Engineer: The target is a TIGR04540 family protein from Clostridium, possibly only one domain of it, and the binder is a nanobody. Both are numbered sequentially along the chains shown, not by an antibody scheme.
Target sequence: MNTYYKNQNDLGIALNFIIDNYWNNNITEKEMIEKINLIIQNNKEKILTKEGYLTVMVHKCGKKRLELISKILKEVT
Starting design: QVQLVETGGGLVQPGGSLRLSCTASGFTFSDKWMTWYRQAPGKQRELVAVISSDGSSTNYTDSVRGRFTISRDNTKNMVYLQMNSLKPEDTAVYYCNVFLGESWGQGTQVTVSS

Predicted structure:
Amino acid sequence: MNTYYKNQNDLGIALNFIIDNYWNNNITEKEMIEKINLIIQNNKEKILTKEGYLTVMVHKCGKKRLELISKILKEVT
Amino acid sequence: QVQLVETGGGLVQPGGSLRLSCTASGFTFSDKWMTWYRQAPGKQRELVAVISSDGSSTNYTDSVRGRFTISRDNTKNMVYLQMNSLKPEDTAVYYCNVFLGESWGQGTQVTVSS
Repeated sequence: MNTYYKNQNDLGIALNFIIDNYWNNNITEKEMIEKINLIIQNNKEKILTKEGYLTVMVHKCGKKRLELISKILKEVT
Repeated sequence: QVQLVETGGGLVQPGGSLRLSCTASGFTFSDKWMTWYRQAPGKQRELVAVISSDGSSTNYTDSVRGRFTISRDNTKNMVYLQMNSLKPEDTAVYYCNVFLGESWGQGTQVTVSS
């Protein structure tokens, strides 16, 4: 499955759509976590640096969605 | 096999409208989220719109929000893109795909020129 996104705008749209469908009860938490992990694993350099989330991702996703993503990433330790 | 056939492209003046169609086969269409992408010459393919499997949820790239509308008809296995208030920067080949999908059709050319 190809989960690589060429740019941060497309990545933000994809992540936001998954999370928003979870918040609207259209997909389960398991489905959300699975899709989020697949996307993050293949796009990590566009999302994070050693210092935290890249500014473009904060603008595109917003604080609440990134907090949820952070919780998902910590649980996968 | 997944097959995607895009139609409805053409030449239109700025401010005009077009409706793109995508016929899908080779998978259970009603179970899949669907996307429209576009690719301008010399540029990377970019996501334009996404729609959930039952059509209840949509999202758009910022440059088309309010002008483009994605929709679907699960009885016909079709996805649509209504494109209004078209601008020269919308000129591209438009592709539909399954969300996170790897199979691509030939696309349909949209040209917006004064």
How does the starting design sit?

Analyst: Its three CDR loops cover a mostly greasy patch. In CDR1, the binder's W33 packs against the target's F17, I18, N21 and I27. In CDR2, V50, S57 and N59 gather around the target's F17. In CDR3, F99 lies against the target's A14 and I18, L100 reaches M1, T3, Y5 and I39, and E102 hydrogen-bonds to the backbone of N2. The framework helps at the edges: L47 bonds to D10 through its own backbone, T61 bonds to N9, and D62 forms a salt bridge with K60. One awkward spot is the binder's E46, close to the target's D10 with the same negative charge. All of this, structures and outcomes alike, is computed by models; no experiment has checked any of it.

Engineer: Trial 1 is L100→Q, in CDR3. A nonpolar side chain becomes a polar one of similar length. What happens?

Analyst: It ranks far worse, so the working design keeps L100. The leucine packs against the target's M1, T3, Y5 and I39; with Q100 the model finds no pose it trusts. A likely reason is that glutamine's polar end is a poor substitute for a greasy side chain beside M1 and I39.

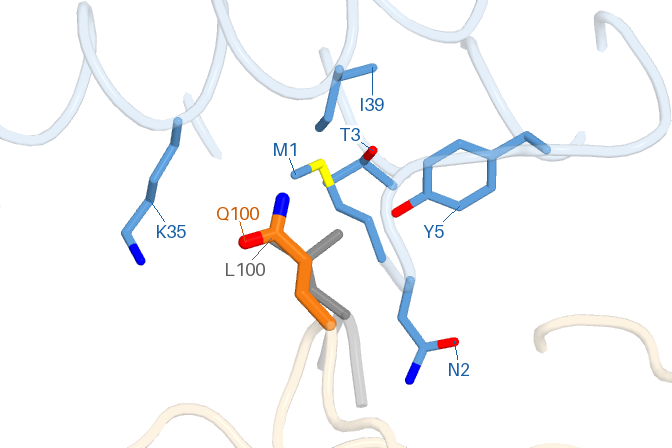
Binder mutation L100→Q, with the old side chain in gray, the new one in orange and the target's M1, N2, T3, Y5, K35 and I39 in blue. Here and below, any dashes link polar atoms that lie close in one sampled model; the text counts only contacts that most of the models share.

Engineer: Trial 2 puts an aromatic residue at the same place: L100→Y.

Analyst: By the model, this variant is far less likely to bind, and L100 stays. Again the leucine's contacts with M1, T3, Y5 and I39 give way to an uncertain pose. Tyrosine can pack, but it is bulkier than leucine and carries a hydroxyl, so the site may favor something both compact and nonpolar.

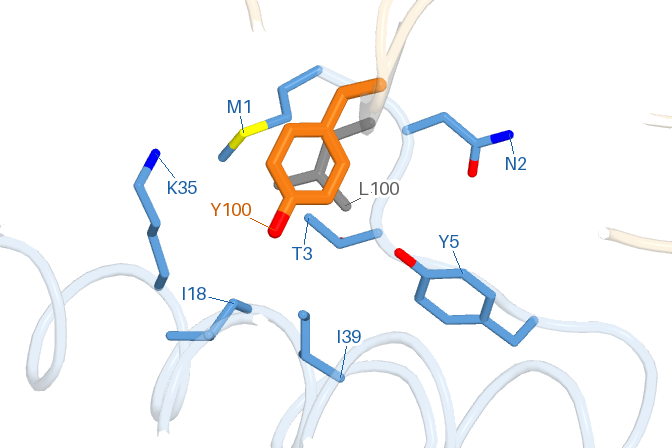
Binder mutation L100→Y, drawn with the target's M1, N2, T3, Y5, I18, K35 and I39.

Engineer: Trial 3 moves to CDR2 with N59→D, which keeps the size nearly constant but adds a negative charge.

Analyst: Computed binding goes up, and D59 joins the working design. The contacts don't explain why. N59 packs on the target's I13 and F17, while D59 keeps only F17. The target is rich in lysine, so a negative charge might help in a general way, but no new salt bridge appears.

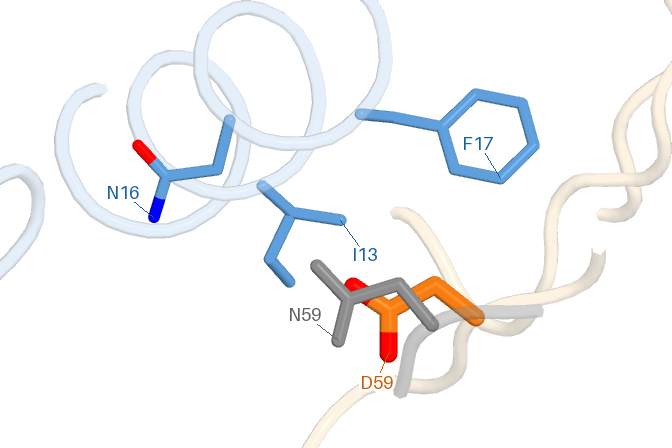
Binder mutation N59→D, drawn with the target's I13, N16 and F17.

Engineer: Trial 4, on the design with D59, is S52→A, also in CDR2. It removes a hydroxyl.

Analyst: The ranking hardly moves, so S52 stays. Serine and alanine both pack on the target's F17. The hydroxyl seems to contribute little here, which fits its having no hydrogen bond to the target.

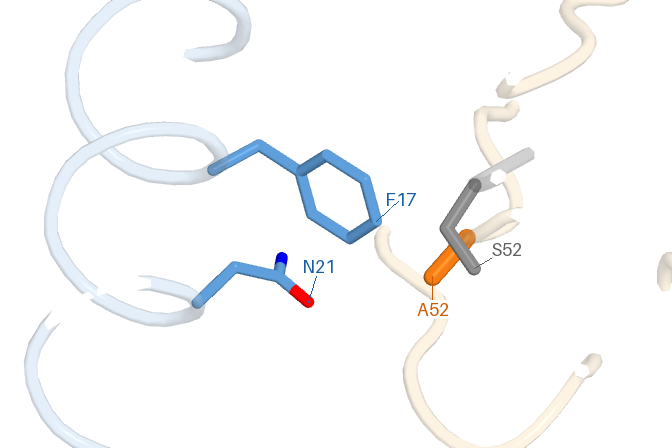
Binder mutation S52→A, drawn with the target's F17 and N21.

Engineer: Trial 5 is F99→V in CDR3, a smaller side chain that is still nonpolar.

Analyst: It ranks worse, though not drastically so, and F99 is kept. The phenylalanine rests on the target's A14 and I18, whereas the valine variant has no reliable predicted pose. Valine is greasy enough but lacks the ring, so it probably covers less of that surface.

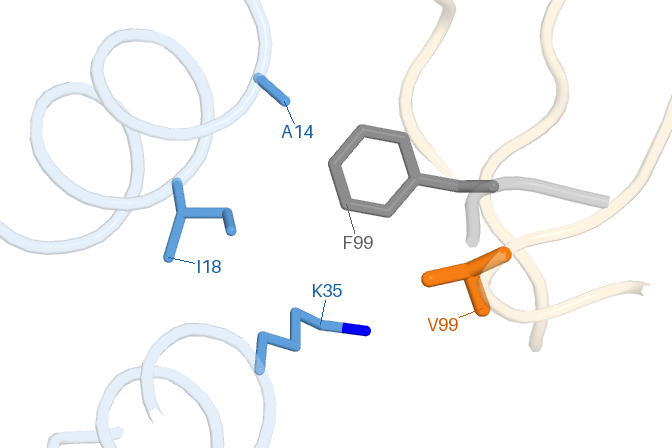
Binder mutation F99→V laid onto the earlier design's pose, with the target's A14, I18 and K35.

Engineer: Trial 6 returns to position 59 with D59→Y, trading a small charged side chain for a large aromatic one.

Analyst: Computed binding drops sharply, and D59 remains. The aspartate packs on the target's F17; the tyrosine leaves the model without a dependable pose. An aromatic partner for F17 sounds attractive, but the added bulk may not fit. Both side chains that have held a pose here, asparagine and aspartate, are much smaller.

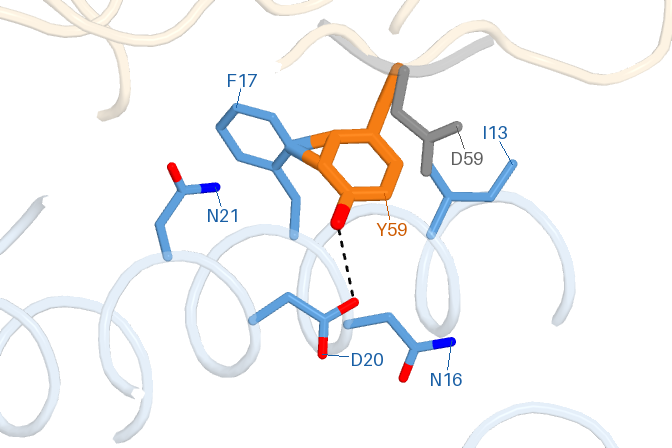
Binder mutation D59→Y, drawn with the target's I13, N16, F17, D20 and N21.

Engineer: Trial 7 is I51→V in CDR2, the loss of one methylene group.

Analyst: There is no real change in rank, and I51 stays. Either residue only grazes the target's F17, so a small trim at the edge of the interface has little to disturb.

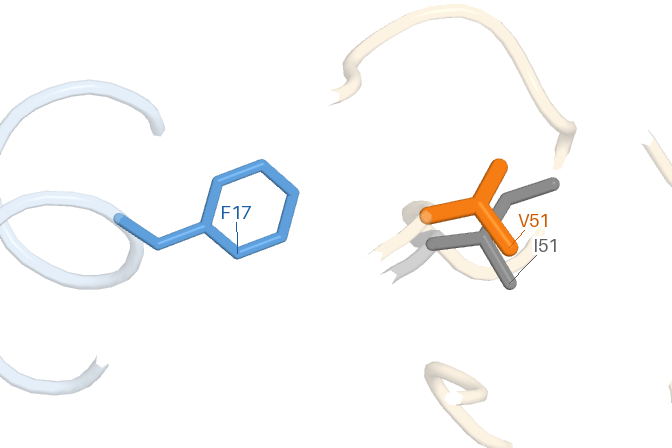
Binder mutation I51→V, drawn with the target's F17.

Engineer: Trial 8 is W33→F in CDR1, from one aromatic to a smaller one.

Analyst: This one ranks far lower, and W33 stays. In the working design the tryptophan packs against the target's F17, I18, N21, I27 and K35, a wide spread for one side chain. With F33 the predicted pose is no longer trustworthy. Phenylalanine keeps an aromatic ring but is smaller, so it likely cannot span the same area.

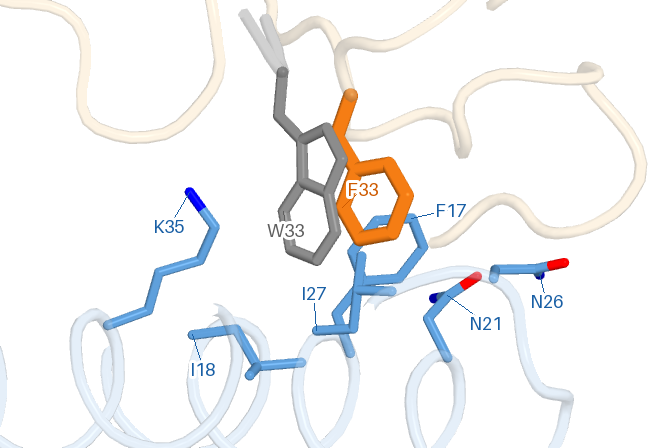
Binder mutation W33→F, drawn with the target's F17, I18, N21, N26, I27 and K35.

Engineer: Trial 9 combines two mutations: V50→I in CDR2 and L100→R in CDR3.

Analyst: The pair is far less likely to bind, by the model, and neither mutation is kept. V50 packs on the target's F17, and L100 now lies against K35, L38 and I39; the double variant yields no confident placement for either replacement. Arginine would bring a positive charge near the target's K35, a plausible source of trouble, but this trial cannot separate the two mutations.

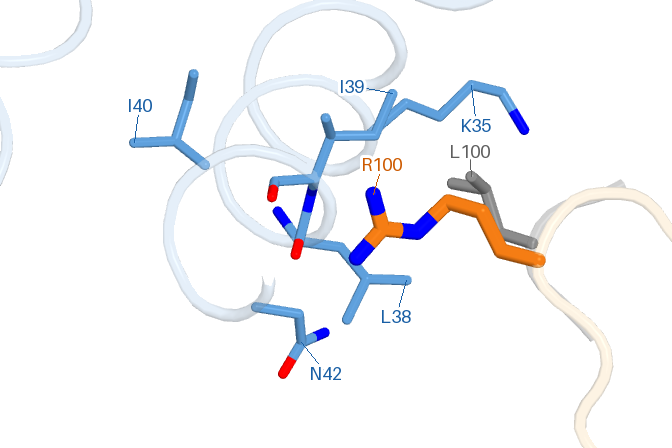
Binder mutation L100→R laid onto the earlier design's pose, with the target's K35, L38, I39, I40 and N42.

Engineer: Trial 10 is another pair, V50→W with D59→Y, both in CDR2.

Analyst: It ranks far worse, so V50 and D59 stay. Both original side chains pack on the target's F17, and neither replacement has a pose to rely on. D59→Y alone already fell far, so crowding from that tyrosine may account for much of this; what V50→W does by itself remains unknown.

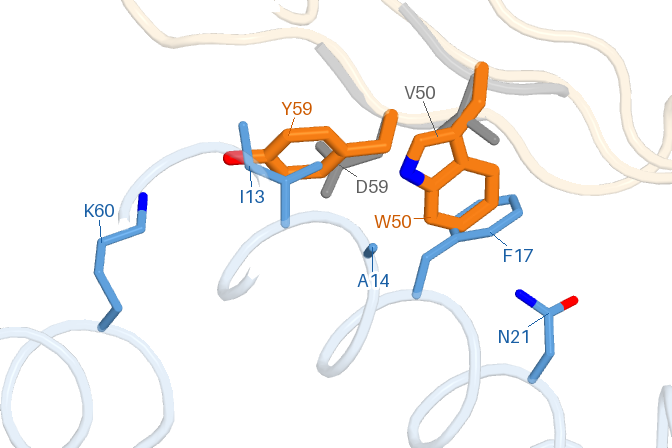
Binder mutations V50→W and D59→Y laid onto the earlier design's pose, with the target's I13, A14, F17, N21 and K60.

Engineer: Trial 11 is S52→L, back at the CDR2 position where alanine was tried.

Analyst: Computed binding goes up by a large step, and L52 enters the working design alongside D59. S52 packs on the target's F17 alone; L52 covers F17, N21 and N26. Elsewhere F99 gains contact with the target's K35, while W33 gives up N21. The likely reason is simple: leucine offers far more nonpolar surface than serine, and more than the alanine that changed nothing.

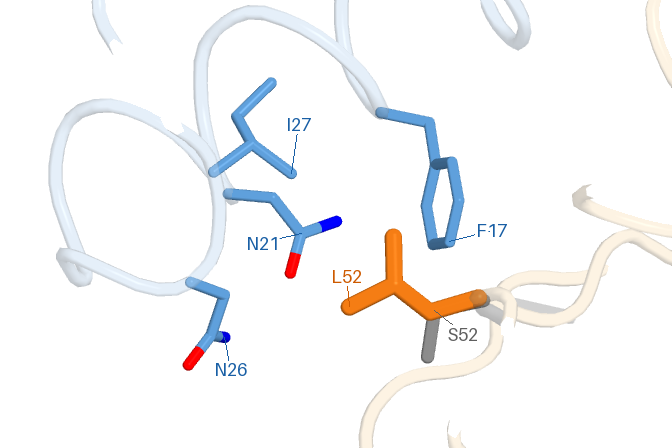
Binder mutation S52→L, drawn with the target's F17, N21, N26 and I27.

Engineer: Trial 12 goes larger at that position, with L52→Y.

Analyst: It ranks far lower, and L52 stays. The leucine's packing on the target's F17, N21 and N26 is replaced by a pose the model cannot settle. Tyrosine's extra bulk probably overfills a space that leucine suits.

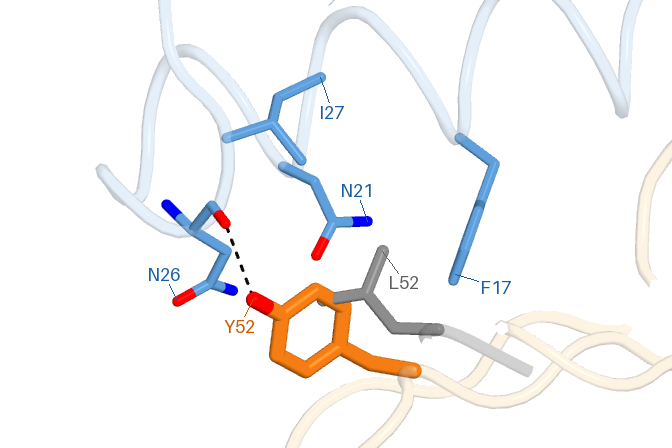
Binder mutation L52→Y, drawn with the target's F17, N21, N26 and I27.

Engineer: Trial 13 is a CDR2 pair, V50→I and S57→G. One adds a little nonpolar bulk; the other removes a side chain.

Analyst: The pair ranks better, so I50 and G57 join D59 and L52. I50 still packs on the target's F17. S57 had packed there too and hydrogen-bonded to N21; G57 gives that up for light contact with F17, N21 and N26. Meanwhile L52 gains I27, and L100 gains packing on M1 plus a backbone-to-backbone hydrogen bond with N2. Glycine's small size may let the loop settle closer, but the two mutations came together, so neither can claim the gain.

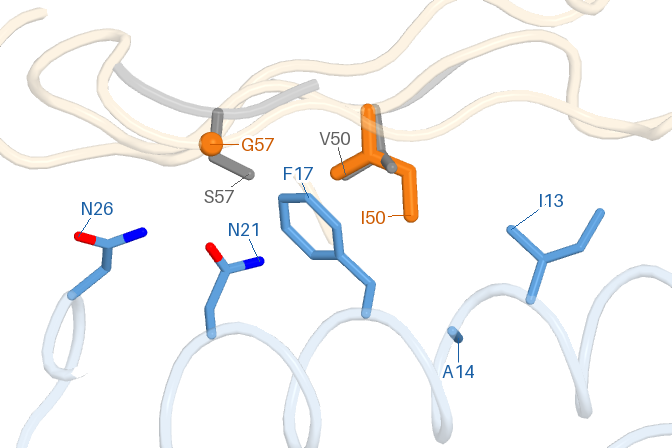
Binder mutations V50→I and S57→G, drawn with the target's I13, A14, F17, N21 and N26.

Engineer: Trial 14 is E102→Y in CDR3, from a charged side chain to an aromatic one.

Analyst: It ranks worse, and E102 is retained. The glutamate's side chain bonds to the backbone of the target's M1 and packs on M1 and N2; Y102 keeps only a faint touch on M1. L100 also loses its packing on N2. W33 picks up a hydrogen bond to the target's E31, evidently not enough to compensate. The loss of the glutamate's charge and hydrogen bond is the likeliest cause.

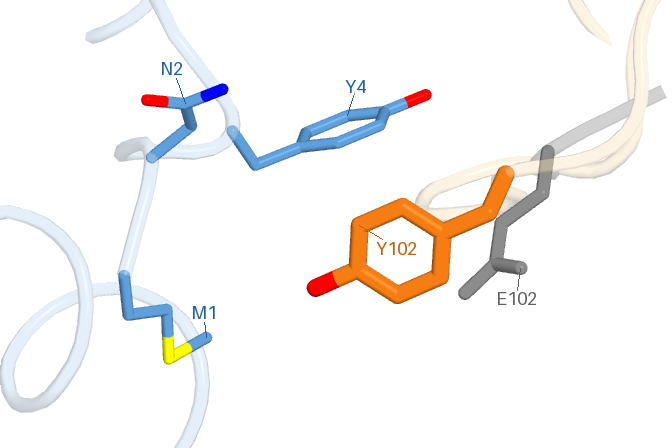
Binder mutation E102→Y, drawn with the target's M1, N2 and Y4.

Engineer: Trial 15 is W33→M in CDR1: still nonpolar, but flexible and without a ring.

Analyst: The model makes it far less likely to bind, and W33 holds its place. The tryptophan packs on the target's F17, I18, I27 and K35; M33 brings no convincing pose. As with phenylalanine, the smaller side chain probably leaves part of this surface uncovered.

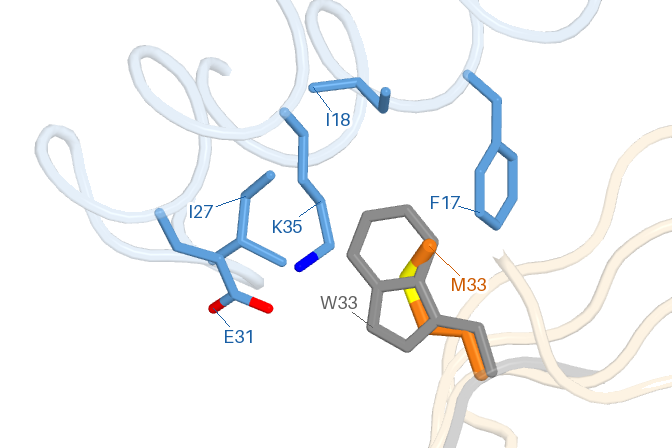
Binder mutation W33→M, drawn with the target's F17, I18, I27, E31 and K35.

Engineer: Trial 16 repeats L100→Y, now with I50, L52, G57 and D59 in place. Does the new background matter?

Analyst: Not to the ranking, which is again far worse; L100 stays. This time there is a pose to inspect. L100 packs on the target's M1, N2, T3, Y5 and I39 and shares a backbone hydrogen bond with N2. Y100 sits against L38 and N42 instead. W33 gains a bond to the target's E31 and F99 gains I39, but E102 loses N2. The bulkier tyrosine seems unable to fill the leucine's place.

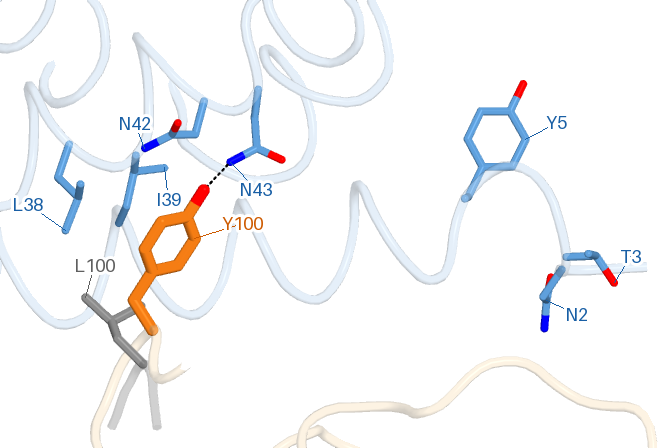
Binder mutation L100→Y in the later working design, drawn with the target's N2, T3, Y5, L38, I39, N42 and N43.

Engineer: Trial 17 pairs W33→Q in CDR1 with I50→F in CDR2.

Analyst: Computed binding falls steeply, and both W33 and I50 stay. The tryptophan's packing on the target's F17, I18, I27 and K35, and the isoleucine's on F17, give way to a pose without confidence. Glutamine is smaller and polar, a poor match for that greasy surface, and W33 has not tolerated either single replacement. The share due to F50 is unresolved.

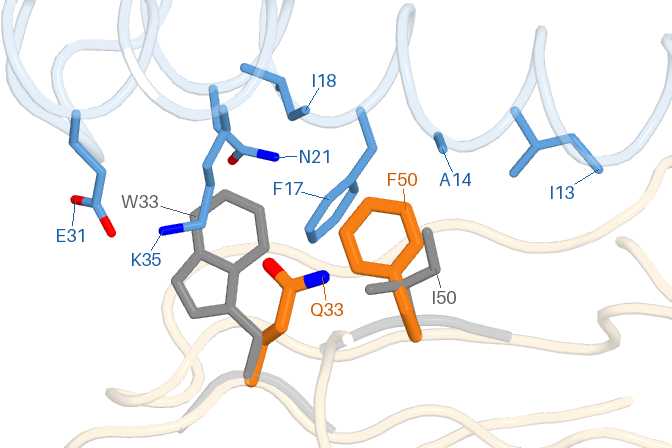
Binder mutations W33→Q and I50→F laid onto the earlier design's pose, with the target's F17, I18, K35, I13, A14, N21 and E31.

Engineer: So which design stands at the end?

Analyst: The one from trial 13, carrying V50→I, S52→L, S57→G and N59→D. It ranks far better than the starting design, and its predicted interface is confident.
Final design: QVQLVETGGGLVQPGGSLRLSCTASGFTFSDKWMTWYRQAPGKQRELVAIILSDGSGTDYTDSVRGRFTISRDNTKNMVYLQMNSLKPEDTAVYYCNVFLGESWGQGTQVTVSS

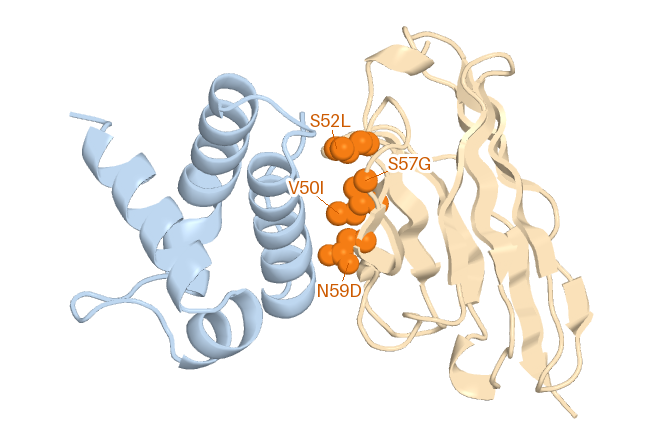
The whole final complex, with the target in pale blue, the binder in pale orange and the side chains that differ from the start as orange spheres.

Engineer: What does this target want from a binder?

Analyst: The predictions favor nonpolar side chains of well-matched size around the target's F17. W33 is the broad anchor, and phenylalanine or methionine there costs a great deal. Position 52 rewards leucine: serine and alanine do less, and tyrosine is too much. Position 50 accepts valine or isoleucine, though larger aromatics were tried only in pairs. At 59, small and polar works, aspartate ranks above asparagine, and tyrosine is best avoided.

In CDR3, the predictions favor leucine at 100, against the target's first residues and I39; glutamine and tyrosine both fail there, and arginine failed only as part of a pair. Phenylalanine at 99 outranks valine against A14 and I18, and glutamate at 102 outranks tyrosine beside M1 and N2. Glycine at 57 came with isoleucine at 50, so its own value is uncertain. The framework contacts from L47 to D10 and T61 to N9 persist in the final design, but were never varied. The broad lesson is to fill the greasy patch without overfilling it, and to keep the polar contacts at its rim.